# Exploring a minibinder for sporulation protein YqfC

Target, YqfC from a Clostridiales bacterium: MFDKIKNLQIFTTGKELRDRVNEHWIQIEGRRKLVLENCKKVLYCDDNEVRLQSDFVVKITGTSLELKSLCNDYMAVVGYIRQIEFES

Starting minibinder, 93 residues: SEEERRRYIRSNLETIYKIVLRIALKFIAGEISFDKLVNKNKQLVDKAKEVLKDASQEKVKKLEEIKKKFENAKTSEEAMQAVMEFMMVLASV

Here is the predicted structure of the unmutated complex.
Amino acid sequence: MFDKIKNLQIFTTGKELRDRVNEHWIQIEGRRKLVLENCKKVLYCDDNEVRLQSDFVVKITGTSLELKSLCNDYMAVVGYIRQIEFES
Amino acid sequence: SEEERRRYIRSNLETIYKIVLRIALKFIAGEISFDKLVNKNKQLVDKAKEVLKDASQEKVKKLEEIKKKFENAKTSEEAMQAVMEFMMVLASV
């Protein structure tokens, strides 16, 4: 089982792996879903706007927006996304 | 419709799959602890069970078994085996 993970061959060195995973990710699935890694706090949430605190603020605007917690530190915004804005 | 429900289920399980893979990579890289790997995966198993609860009791039961494997894991190898089993269930839909 563990050997199958090694056979994915997506990593060349430990440093390269750490460099790839140190950046906090945002997954965008079409215009319907955004998943934010390292979400520390929900700053605002209604049907048209969600603001999430990571190391920076992510503002998601649209319609029929819902906020869902997937696991600790992983938040999903689902709905019809029109704009994603990064604020510092 | 039933086609919309199947697409909803597949979409949600694919999202969970990508997150499970991301967390596993962070663990392999040494960026999260064993306890965080286990706890995050237990939460994601529960989310996968919610997605499947009215669609496949067989897969829900497999996910309950996988959650217990995470709870009982004592080594990195045991936890990663549970991750692989979880990913196989997610990919089977």
């Amino acid at each position: 089982m563990f050997d199958k993970i090694k056979n994915l061959q997506i990593f060349t060195t430990g440093k390269e792996l750490r460099d790839r995973v140190n950046e906090h990710w945002i997954q965008i699935e079409g215009r319907r879903k955004l998943v934010l890694e390292n979400c520390k706090k929900v700053l605002y949430c209604d049907d048209n706007e969600v603001r999430l605190q990571s190391d920076f603020v992510v503002k998601i605007t649209g319609t029929s927006l819902e906020l869902k917690s997937l696991c600790n530190d992983y938040m999903a915004v689902v709905g019809y996304i029109r704009q994603i804005e990064f604020e510092s | 419709s039933e086609e919309e429900r199947r697409r909803y289920i597949r979409s949600n399980l694919e999202t969970i799959y990508k997150i499970v893979l991301r967390i596993a990579l962070k663990f392999i890289a040494g960026e999260i602890s064993f306890d965080k790997l286990v706890n995050k995966n237990k939460q994601l198993v529960d989310k996968a069970k919610e997605v499947l609860k009215d669609a496949s009791q067989e897969k829900v039961k497999k996910l309950e078994e996988i959650k217990k494997k995470f709870e009982n894991a004592k080594t990195s190898e045991e936890a990663m085996q549970a991750v692989m089993e979880f990913m196989m269930v997610l990919a089977s839909v």

The target site combines nonpolar residues, including Val21, Trp25, Val35, Leu70 and Tyr74, with charged ones such as Glu29, Lys33, Glu37 and Asp73. The binder's first helix covers much of this surface, its second meets the stretch from Ser69 to Asp73, and its fourth reaches the target's N-terminus.

All structures and binding outcomes here are computational estimates, not measurements. Each variant is compared with the parent, the best design up to that point.

## Ile19 to Glu

What happens when an acidic side chain replaces Ile19 in the binder's first helix?

Result: The substitution is predicted to impair binding severely. Ile19 nestles against target Val35, Leu70 and Tyr74, whereas the variant cannot be placed reliably on the target. Burying a charge in that nonpolar patch is probably too costly. The parent keeps Ile19.

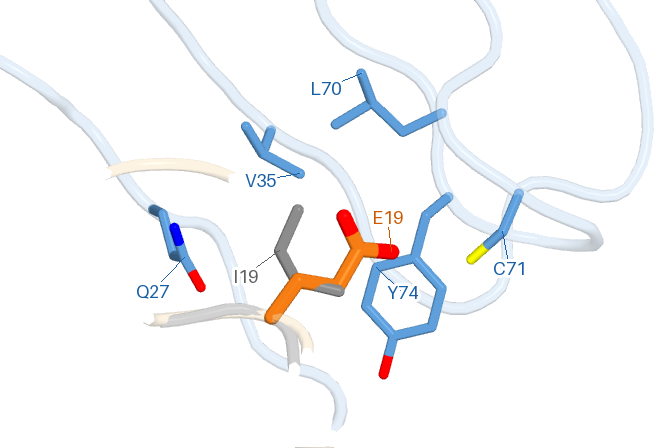
Ile19 to Glu, overlaid on the parent's pose, with the old side chain gray, the new one orange, and target residues including Val35, Leu70 and Tyr74 blue. Each close-up shows one of several predicted models, with close polar atoms joined by dashes; the description keeps to bonds found in a majority of the models.

## Met84 to Phe

How does an aromatic ring fare at Met84 in the binder's fourth helix?

Result: Predicted binding is essentially unchanged. Methionine rests against target Met1 and Ile5, while phenylalanine makes no lasting contact, suggesting that this packing contributes little. Met84 stays.

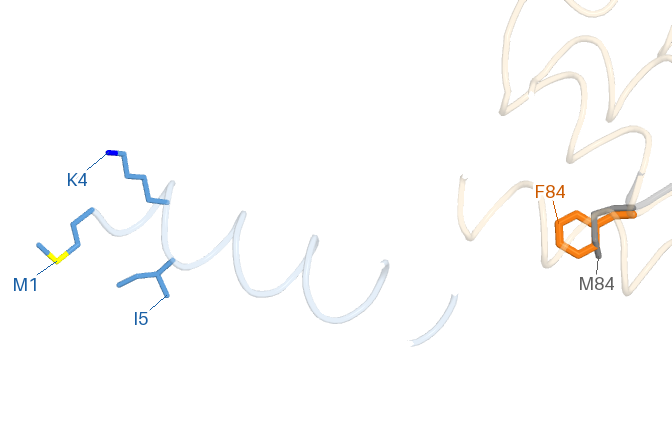
Met84 to Phe beside target Met1, Lys4 and Ile5.

## Tyr8 to Gln

Does it matter if glutamine replaces Tyr8 in the binder's first helix?

Result: No appreciable change in binding is predicted. Tyrosine only grazes target Lys68, and glutamine has no consistent partner. Hydrogen bonds appear from binder Asn12 to target Lys33 and from binder Arg22 to the target's Arg20 backbone, without evident benefit. The parent stands.

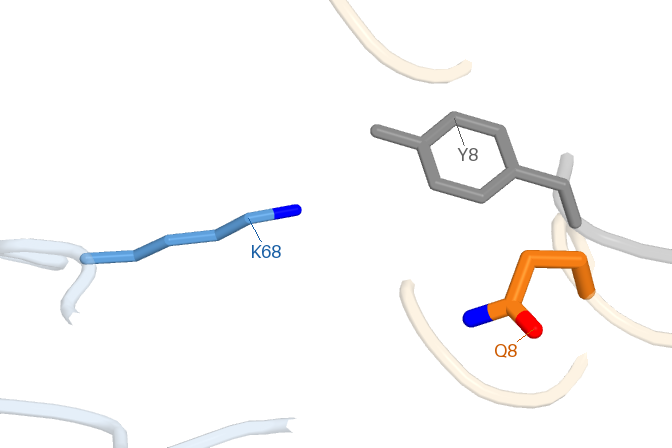
Tyr8 to Gln near target Lys68.

## Lys18 to Gln

What follows from removing the charge at Lys18 in the binder's first helix?

Result: This variant is predicted to improve binding and becomes the parent. Glutamine lies against target Gln27, as lysine did, and binder Ser11 gains a hydrogen bond to target Lys33. A neutral amide may suit these polar surroundings better, though the position's own contacts do not explain the gain.

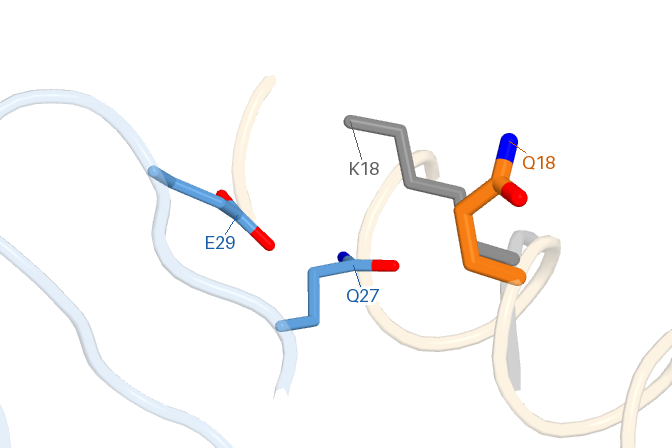
Lys18 to Gln with target Gln27 and Glu29.

## Lys47 to Arg

How does arginine compare with Lys47 in the binder's second helix?

Result: It is predicted to impair binding, so lysine stays. Arginine still leans on target Leu70 but loses the hydrogen bond to the Ser69 backbone. Binder Gln18, Lys26 and Ala29 also lose packing against target Gln27, Glu37 and Arg18, respectively, suggesting that the bulkier group shifts this parent's fit.

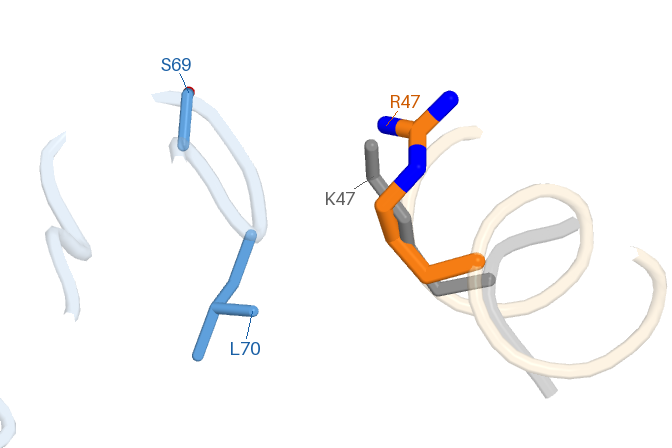
Lys47 to Arg beside target Ser69 and Leu70.

## Arg22 to Lys

What if lysine supplies the positive charge at Arg22 in the binder's first helix?

Result: The exchange is predicted to impair binding sharply and is dropped. Lysine preserves packing with target Val21 and Trp25, the Glu37 salt bridge and the hydrogen bond to the Glu23 backbone, but not the one to the Val21 backbone. Binder Lys26, Ala29 and Glu31 also lose packing. Arginine's branched tip probably links these partners in a way a single amine cannot.

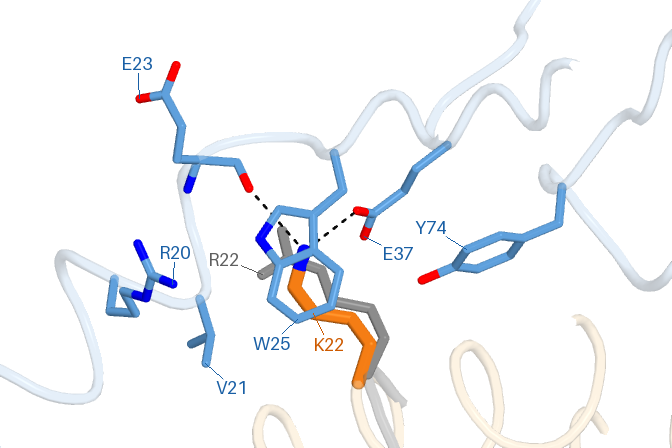
Arg22 to Lys among target Val21, Glu23, Trp25 and Glu37.

## Ala29 to Asn

What does a larger, polar residue do at Ala29, late in the binder's first helix?

Result: Asparagine is predicted to impair binding greatly. Alanine fits against target Leu17, Arg18 and Val21, while asparagine merely brushes Asn22. Binder Arg22 and Lys26 lose packing with target Val21, and binder Ser11 loses its hydrogen bond. The spot seems too tight for an amide, and Ala29 remains.

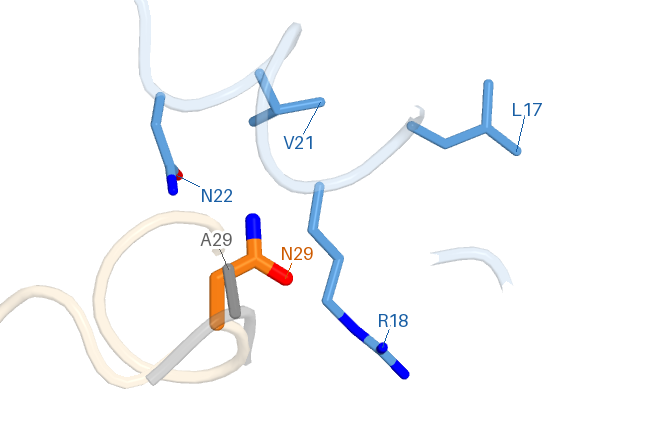
Ala29 to Asn with target Leu17, Arg18, Val21 and Asn22.

## Arg22 to Tyr

How does the binder respond to an aromatic residue in place of Arg22?

Result: Tyrosine is predicted to impair binding severely. No dependable bound arrangement emerges, so its contacts are unknown. A rigid, neutral ring presumably cannot reproduce arginine's salt bridge and backbone hydrogen bonds. The parent is retained.

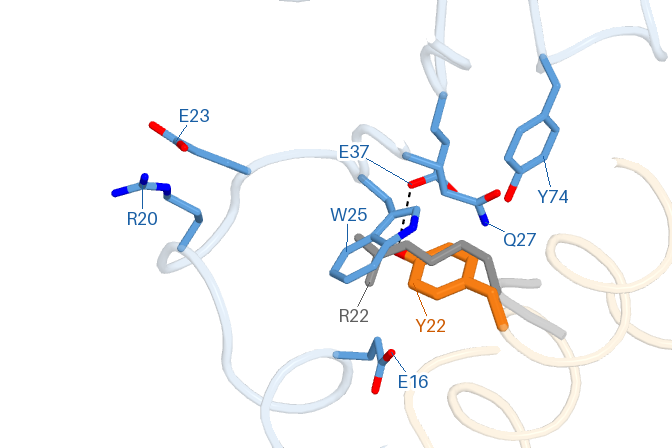
Arg22 to Tyr with target Glu23, Trp25, Glu37 and Tyr74.

## Thr15 to Val

What comes of trading a hydroxyl for a methyl at Thr15 in the binder's first helix?

Result: The trade is predicted to impair binding strongly. Threonine hydrogen-bonds to target Glu29 and Lys33 and rests against the latter. Valine only packs against Glu29, and binder Glu31 loses touch with target Val21. Since the two side chains are similar in size, the hydroxyl is the likely difference. Thr15 stays.

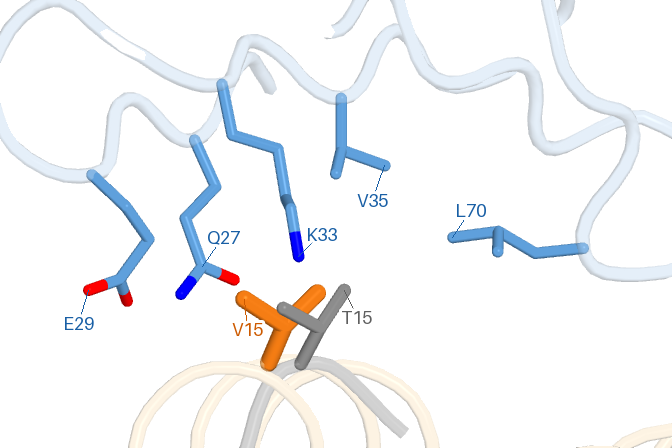
Thr15 to Val near target Glu29, Lys33 and Val35.

## Arg22 to Ile

What is the effect of a branched hydrophobic residue at binder Arg22?

Result: This substitution is predicted to impair binding greatly and is set aside. Isoleucine touches target Trp25 and Gln27 but makes none of arginine's polar contacts. Binder Lys26 gains a hydrogen bond to the target's Val21 backbone, while binder Ala29 and Glu31 lose contact with that residue. Packing alone appears insufficient at position 22.

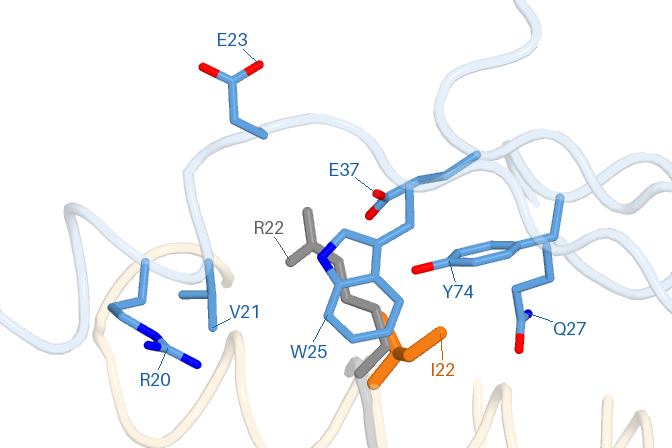
Arg22 to Ile among target Val21, Trp25, Gln27 and Glu37.

## Met88 to Arg

Does a positive charge at Met88 in the binder's fourth helix make a difference?

Result: Binding is predicted to stay about the same. Although Met88 touches target Met1 in the starting design, it has no persistent contact in this parent, and arginine finds none either. The position seems peripheral, and methionine is kept.

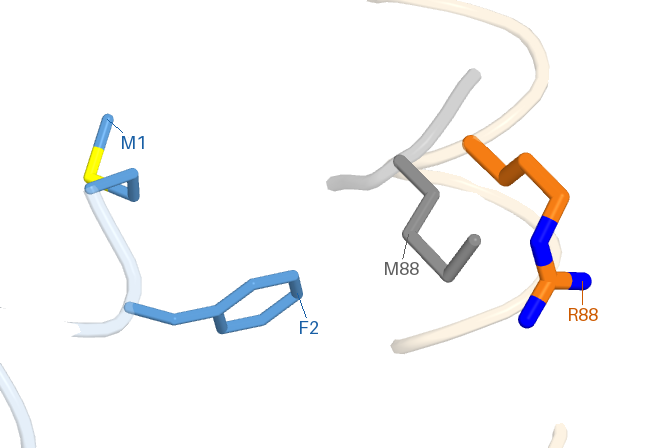
Met88 to Arg near target Met1 and Phe2.

## Lys40 to Leu

What happens when leucine replaces Lys40 in the binder's second helix?

Result: Leucine is predicted to improve binding. Lysine touches target Cys71, hydrogen-bonds to the Asn72 backbone and forms a salt bridge with Asp73. Leucine instead packs against Cys71 and Asn72, while binder Lys36 takes over the salt bridge and binder Arg22 gains contact with target Tyr74. The benefit may come from adding nonpolar packing while preserving a charge pair. This variant, which also carries Gln18, becomes the parent.

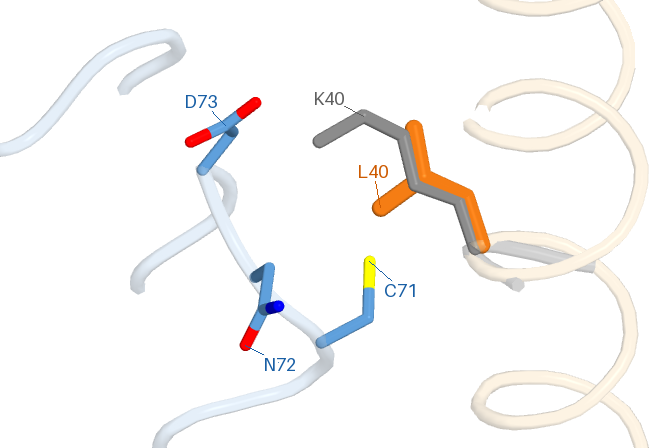
Lys40 to Leu beside target Cys71, Asn72 and Asp73.

## Glu31 to Val

How does valine fare at Glu31, in the loop after the binder's first helix?

Result: Predicted binding holds roughly level. Glutamate's contact with target Val21 gives way to valine's with Arg18, plausibly an even exchange. The parent keeps Glu31.

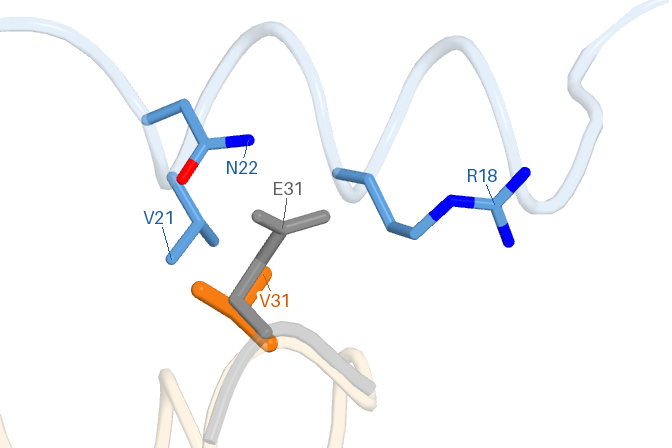
Glu31 to Val with target Arg18, Val21 and Asn22.

## Gln43 to Asn

What if Gln43 in the binder's second helix is shortened by one carbon?

Result: Shortening it is predicted to impair binding. Glutamine lies against target Cys71 and hydrogen-bonds to the Asn72 backbone, whereas asparagine only skims Cys71. The amide apparently needs the longer reach, and Gln43 stays.

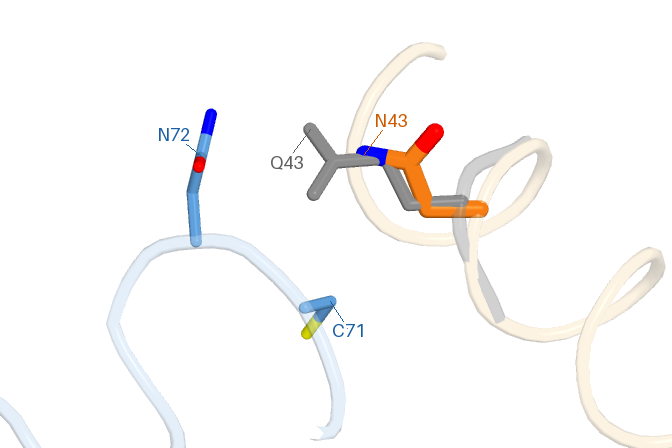
Gln43 to Asn beside target Cys71 and Asn72.

## Lys47 to Arg alongside Leu40

How does arginine at binder position 47 behave now that the parent carries Leu40?

Result: Little change in binding is predicted, and lysine is retained. This time arginine keeps the hydrogen bond to the target's Ser69 backbone and gives up the Leu70 packing. Comparison with the earlier variant suggests that the hydrogen bond matters more, though that variant also loses contacts elsewhere.

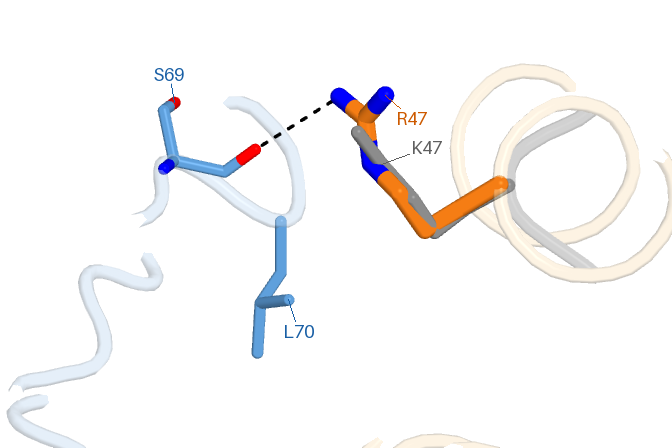
Lys47 to Arg with target Ser69 and Leu70.

## Lys59 to Leu

What does leucine do at Lys59 in the binder's third helix?

Result: It leaves predicted binding much as it is. Neither side chain engages the target, which probably explains the indifference. The substitution is not carried forward.

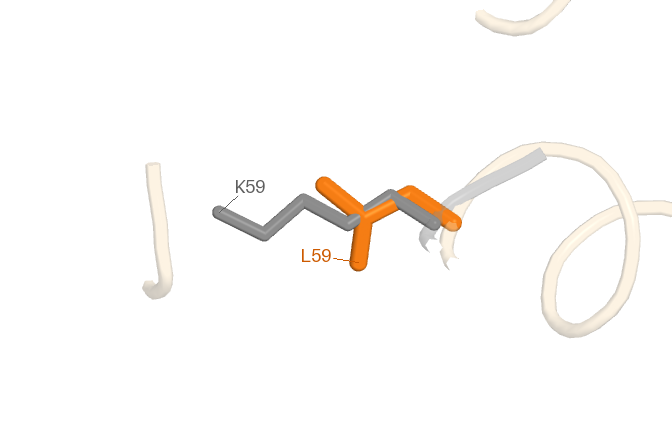
Lys59 to Leu, with no target residue close enough to show.

## The resulting design

The best design combines Lys18 to Gln with Lys40 to Leu and is predicted to bind far better than the starting minibinder.

Final sequence: SEEERRRYIRSNLETIYQIVLRIALKFIAGEISFDKLVNLNKQLVDKAKEVLKDASQEKVKKLEEIKKKFENAKTSEEAMQAVMEFMMVLASV

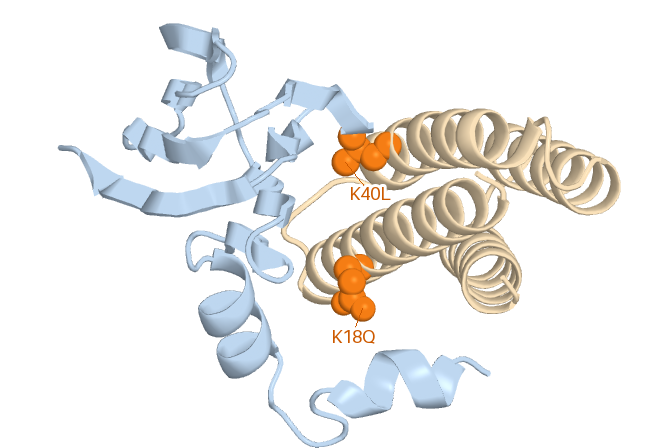
The final complex, with the target pale blue, the binder pale orange, and the substituted Gln18 and Leu40 side chains as orange spheres.

## What does this target want from a binder?

The predictions favor a first helix with closely matched side chains. Binder Thr15 offers a hydroxyl to target Glu29 and Lys33, and binder Ile19 covers the nonpolar patch at target Val35, Leu70 and Tyr74. Binder Arg22 links target Glu37 with the Val21 and Glu23 backbones, while the small binder Ala29 fits against target Leu17, Arg18 and Val21. Neutral glutamine is preferred to lysine at binder position 18.

On the binder's second helix, the predictions favor leucine at 40 against target Cys71 and Asn72, with binder Lys36 pairing with target Asp73. Glutamine at 43 and lysine at 47 supply hydrogen bonds to the target's backbone.

The binder substitutions to avoid, by these predictions, are glutamate at 19, valine at 15, asparagine at 29 or 43, and lysine, tyrosine or isoleucine at 22. Arginine at 47 is neutral or harmful depending on the parent, and the substitutions tried at 8, 31, 59, 84 and 88 make little predicted difference.